# An antibody Fv against a DUF302 domain-containing protein

Target, a DUF302 domain-containing protein from Alphaproteobacteria: MPDIKRLHSTYSFQDTVDKLRAALEGKGFTVFSVIDQRQAANSVGLDMPPTTLLIYGNPKGGTPLMLAAPDFALELPLKVLVREDKDKKVLVVFTPSTALDGRHGLPTGLAAKLGGAELVIVAAVGAKY

Starting Fv: VH: QVQLQQSRAELARPGASVKMSCKASGYNLKKKFTQWVKQRPGQALEWIGYIFAALDMIKNNQKFKDKATLTADKSSSTAYMQLSSLTSDDSAVYYCARDNMPLDYWGQGTTLTVSS VL: DIVLTQSPAILSVTPGDSVSLSCRASQSVGFGLHWYQQRSHESPRLLITYADILESGIPSRFSGNGSGTDFTLNINSVETEDFGMYFCQQDILLPLTFGGGTKLEIK

Residues are numbered sequentially along each chain, and antibody positions are labelled heavy or light. The site comprised the target's helix from K19 to K27, the loop residues G28 and F29, a patch around K60 and the stretch from G109 to A124. The heavy chain lay mainly against the first helix, while the light chain reached K60 and K113.

All structures and outcomes were computed, so each comparison reflects a predicted interface rather than an assay. Every round was compared with the current lead, initially the starting Fv.

## CDR-H2 and the light-chain rim

Round 1 introduced heavy A54→R + light I92→Y. A54, in CDR-H2, had no stable target contact, and I92, in CDR-L3, grazed target L119. Predicted binding was essentially unchanged, and the edits were not kept. R54 lay against target A22 and formed a salt bridge with E25, while Y92 still only grazed L119. An exposed salt bridge may gain little over contact with water.

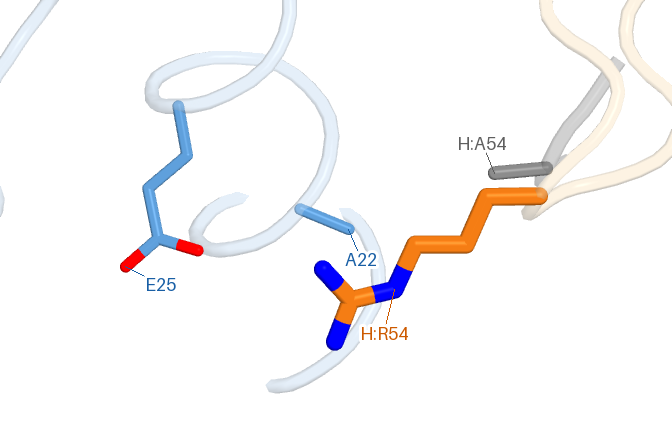
Heavy A54→R beside target A22 and E25, with the old side chain gray, the new one orange and target residues blue. Here and below, any dashes link polar atoms that lie close in one sampled model; the text goes by what most predictions agree on, which may be fewer bonds.

Round 2 combined heavy F52→Y + light Y50→F. F52 rested on target A22, A23 and G26, and Y50, in CDR-L2, brushed target K113 and G115. The variant ranked far lower and could not be docked reliably. One ring had gained a hydroxyl and the other had lost one, and either could have been responsible.

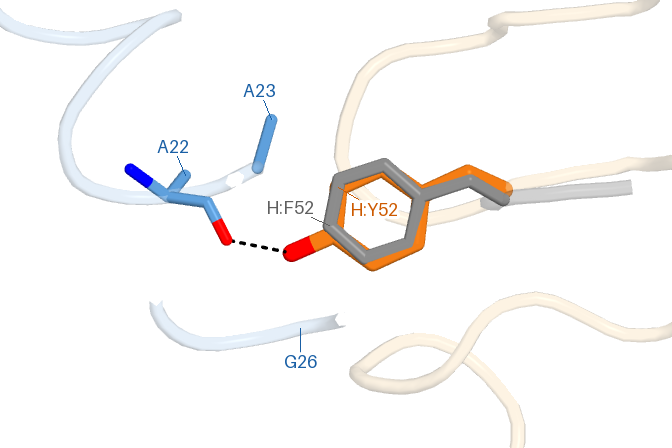
Heavy F52→Y with target A22, A23 and G26.

In round 3, light G30→I + light D91→T altered CDR-L1 and CDR-L3, where the original residues just reached target A112 and L119, respectively. The predicted effect was strongly negative, with no dependable placement of the Fv. Such faint contacts did not explain the loss, although a branched residue in place of glycine might have strained the loop.

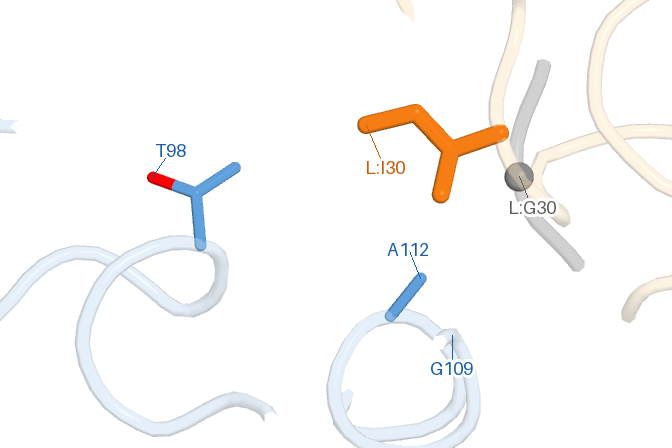
Light G30→I near target T98, G109 and A112.

## The helix end and its adjoining loop

Round 4 paired heavy N100→V + light Y50→L. N100, in CDR-H3, hydrogen-bonded to the backbone of target G28, and Y50 lay at the edge of target K113 and G115. These edits were predicted to weaken binding greatly, and the binding mode became uncertain. Valine's side chain cannot hydrogen-bond. Both designs lacking light Y50 had also lost a reliable pose, suggesting a role for the tyrosine, though it was never changed alone.

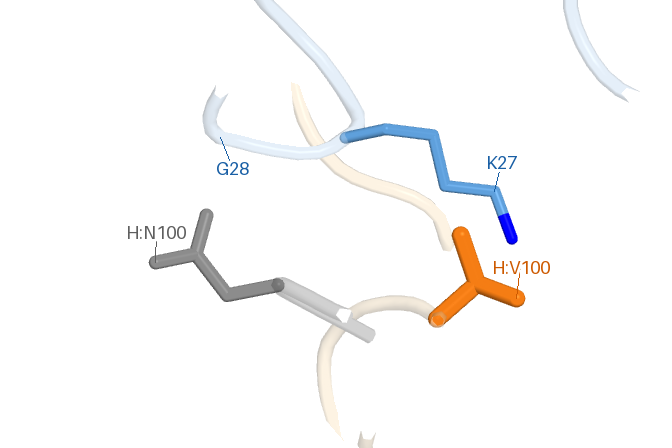
Heavy N100→V, overlaid on the earlier design's pose, with target K27 and G28.

Round 5 made heavy K32→Y + heavy F52→S. K32, in CDR-H1, hydrogen-bonded to the backbone of target E25 and touched G26, next to the patch under F52. Predicted binding was sharply reduced, and no convincing complex emerged. Small alanines and glycine leave a flat surface suited to a ring, which serine probably could not cover. Losing the lysine may also have mattered.

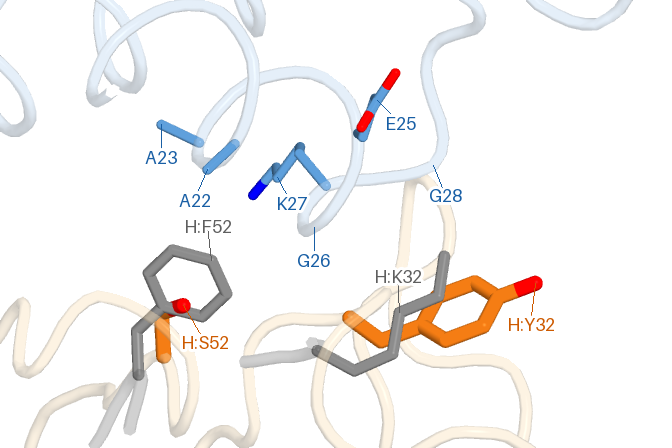
Heavy K32→Y + heavy F52→S along target A22, A23, E25 and G26.

The edits in round 6 were heavy F33→H + light L93→P. F33, in CDR-H1, covered target A23, G26 and K27, whereas L93 skimmed target L119. The design ranked much lower, with its orientation unresolved. The more polar histidine may have suited this patch poorly, or proline may have distorted CDR-L3.

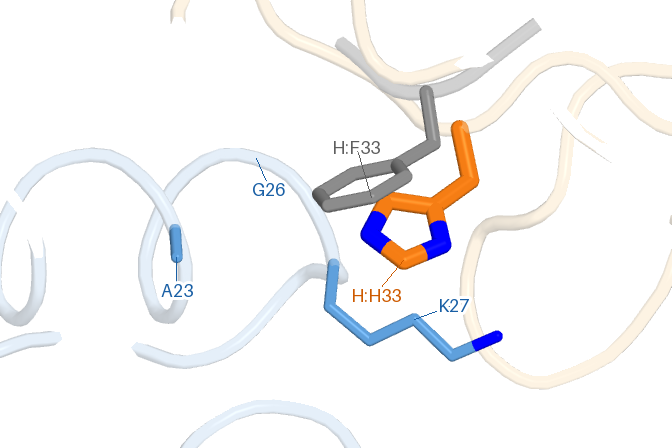
Heavy F33→H with target A23, G26 and K27.

Round 7 introduced heavy M101→V + light L93→V. M101 reached from CDR-H3 to target K27, F29 and G116, and L93 made its marginal contact with target L119. The predicted effect was negative. V101 retained only K27, and V93 had no persistent contact. Valine was probably too short to reach F29 from position 101, although the light-chain edit may have contributed.

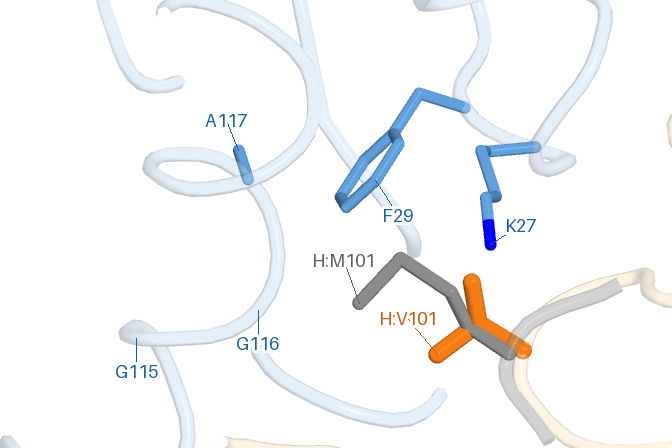
Heavy M101→V near target K27, F29 and G116.

Round 8 combined heavy N28→I + heavy P102→A, in CDR-H1 and CDR-H3. Neither original residue touched the target consistently. Predicted binding was improved, and this variant became the current lead.

The new side chains made no stable contact either, but heavy M101 gained a backbone-to-backbone hydrogen bond with target K27 and packing against G28 and N58. It lost G116, heavy N100 lost its bond to G28, and light F31 lost L110. Removing the neighbouring proline may have let CDR-H3 settle differently, but the two edits were not separated.

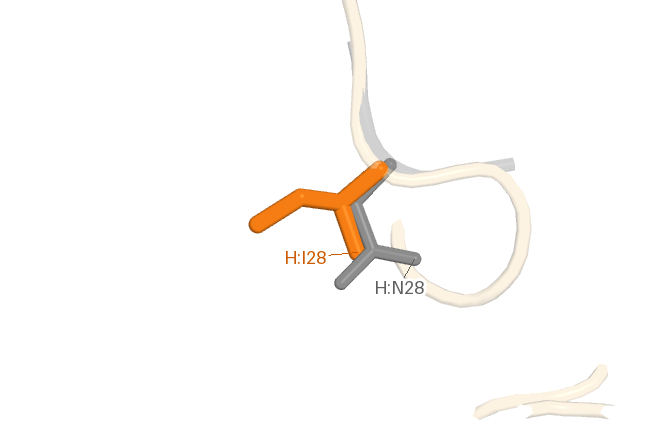
Heavy N28→I, with no target residue near enough to be drawn.

## The helix face and the lysine patches

Round 9 tested heavy F52→Y + heavy L55→Y in CDR-H2. F52 covered target A22, A23 and G26, and L55 touched K19 and A22. The pair was predicted to weaken binding.

Y52 hydrogen-bonded to the A22 backbone but left A23 and G26, while Y55 added contact with target D18 and a backbone hydrogen bond with K19. Heavy M57 traded target A123 for A23, heavy K32 lost its E25 bond and heavy F33 lost K27. The new polar contacts apparently did not repay the disturbed packing.

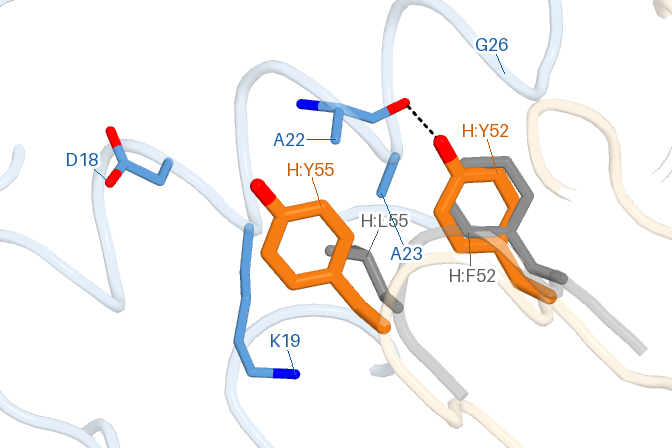
Heavy L55→Y + heavy F52→Y with target D18, K19, A22, A23 and G26.

In round 10, heavy K32→R + light I53→F replaced the lysine at target E25 and G26 and the CDR-L2 isoleucine against target K60. The design ranked about level with the current lead and was not adopted. Both replacements reproduced the old contacts, and light F31 regained target L110. Arginine, like lysine, can donate a hydrogen bond to a backbone carbonyl, which probably explained its tolerance.

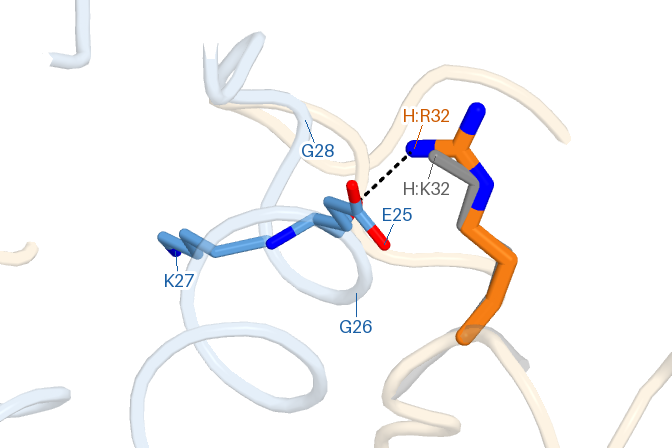
Heavy K32→R beside target E25, G26 and K27.

Round 11 made heavy M101→L + light G32→L. M101 held its backbone bond to target K27 and contacted K27, G28, F29 and N58, while G32, in CDR-L1, had no lasting contact. The edits were predicted to strengthen binding and were carried forward in the current lead.

L101 kept all but the packing on K27. L32 reached target G116, and light Y50 came to rest on K60 and G61. Leucine, unlike valine, seemed long enough to span the site at 101, and L32 may have filled a gap. Neither edit could be credited alone.

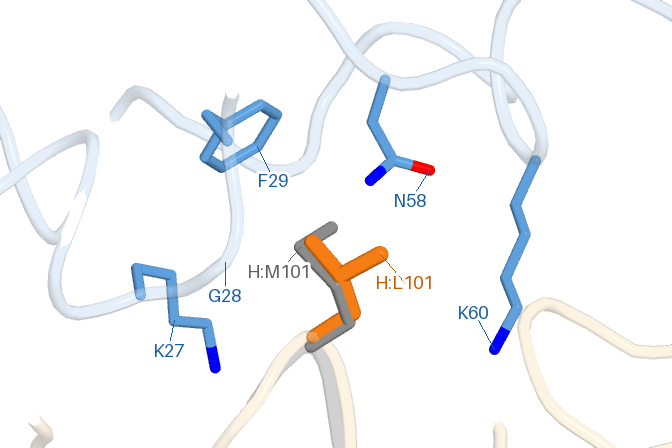
Heavy M101→L among target K27, G28, F29, N58 and K60.

Round 12 paired heavy F33→Q + heavy M57→N. F33 lay over target A23, G26 and K27, and M57, in CDR-H2, over A123 and A124. Predicted binding fell steeply. Q33 made only a backbone-to-backbone hydrogen bond with G26, and N57 scarcely reached A123. Polar amides were probably poor covers for these alanine-rich surfaces, consistent with the histidine variant at 33.

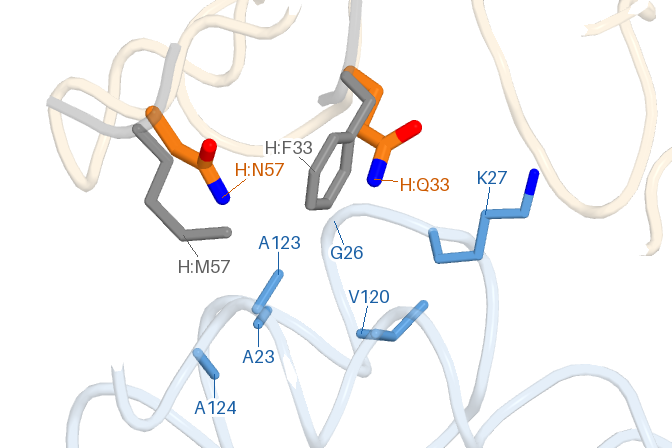
Heavy F33→Q + heavy M57→N with target A23, G26, K27, A123 and A124.

Round 13 introduced light I53→R + light D91→Y. I53 leaned on target K60, and D91 by then formed a salt bridge with target K27. The variant ranked lower.

R53 still touched K60, while Y91 hydrogen-bonded to K27 and contacted L119. Heavy N100 and light Y50 gained bonds to the backbones of target G28 and G115, respectively. However, heavy K32 lost its E25 bond, and heavy L101 exchanged its K27 backbone bond and G28 contact for packing on K27. Removing an acid near one lysine and adding a base near another was probably unfavorable.

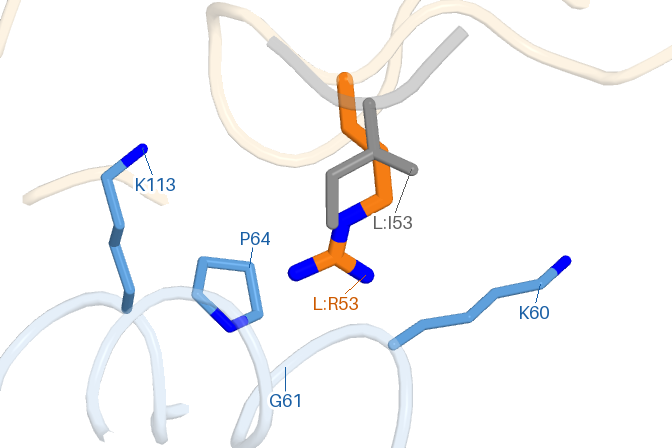
Light I53→R near target K60, G61, P64 and K113.

In round 14, heavy D99→R + light D52→R replaced aspartates in CDR-H3 and CDR-L2 that formed salt bridges with target K27 and K113, respectively. The predicted effect was severely negative, leaving no trustworthy pose. Both charge reversals probably turned attraction into repulsion.

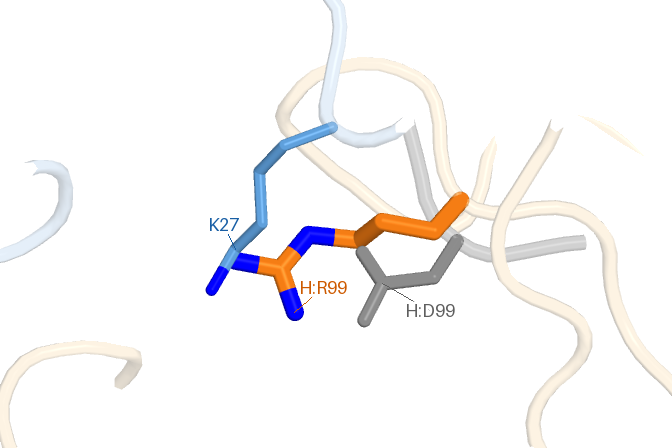
Heavy D99→R with target K27.

Round 15 combined heavy N100→W + light F31→E. N100 only brushed target K27 and G28, while F31, in CDR-L1, contacted target L110, A112 and K113. Predicted binding was greatly reduced, and the Fv could not be placed with confidence. Tryptophan may have crowded CDR-H3, and glutamate would have covered the nonpolar patch poorly despite the nearby lysine.

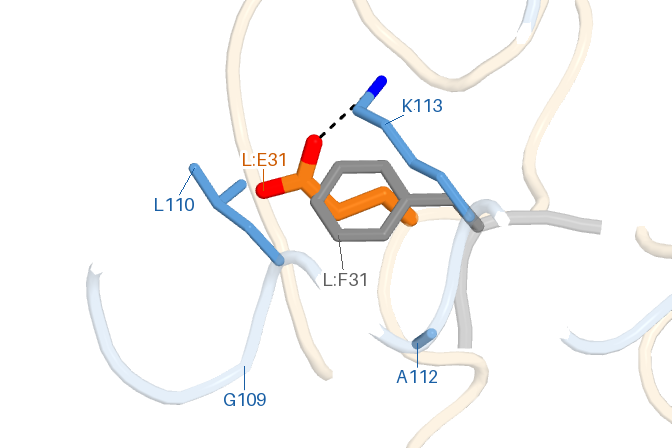
Light F31→E with target G109, L110, A112 and K113.

## The assembled interface

The best design came from round 11 and carried heavy N28→I + heavy M101→L + heavy P102→A + light G32→L. It ranked far higher than the starting Fv, and its interface was predicted with confidence.

Final Fv: VH: QVQLQQSRAELARPGASVKMSCKASGYILKKKFTQWVKQRPGQALEWIGYIFAALDMIKNNQKFKDKATLTADKSSSTAYMQLSSLTSDDSAVYYCARDNLALDYWGQGTTLTVSS VL: DIVLTQSPAILSVTPGDSVSLSCRASQSVGFLLHWYQQRSHESPRLLITYADILESGIPSRFSGNGSGTDFTLNINSVETEDFGMYFCQQDILLPLTFGGGTKLEIK

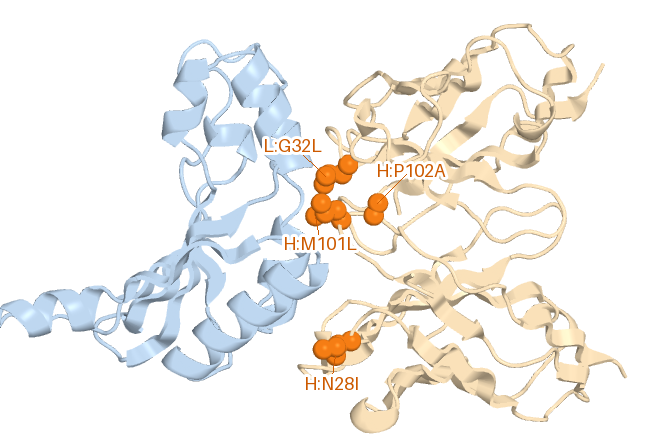
The final complex, with the target pale blue, the Fv pale orange and side chains that differ from the start as orange spheres.

The predictions favored nonpolar cover for the target's alanine- and glycine-rich surfaces: phenylalanines at heavy 33 and 52, with heavy L55 and M57 alongside. Heavy 101 suited leucine or methionine, long enough to reach target F29, and heavy 32 accepted lysine or arginine at the E25 backbone. On the light chain, F31 covered target L110 to K113, L32 met G116, Y50 lay against K60 and G61, and L94 touched L119.

Acids were favored opposite the target's lysines, with heavy D99 and light D91 at K27, light D52 at K113 and light E55 at K60. The models argued against reversing these charges, placing polar residues on the nonpolar patches, shortening heavy 101 to valine, or trading packing for extra hydrogen bonds. Because every round changed two residues, these preferences for individual positions remained inferences.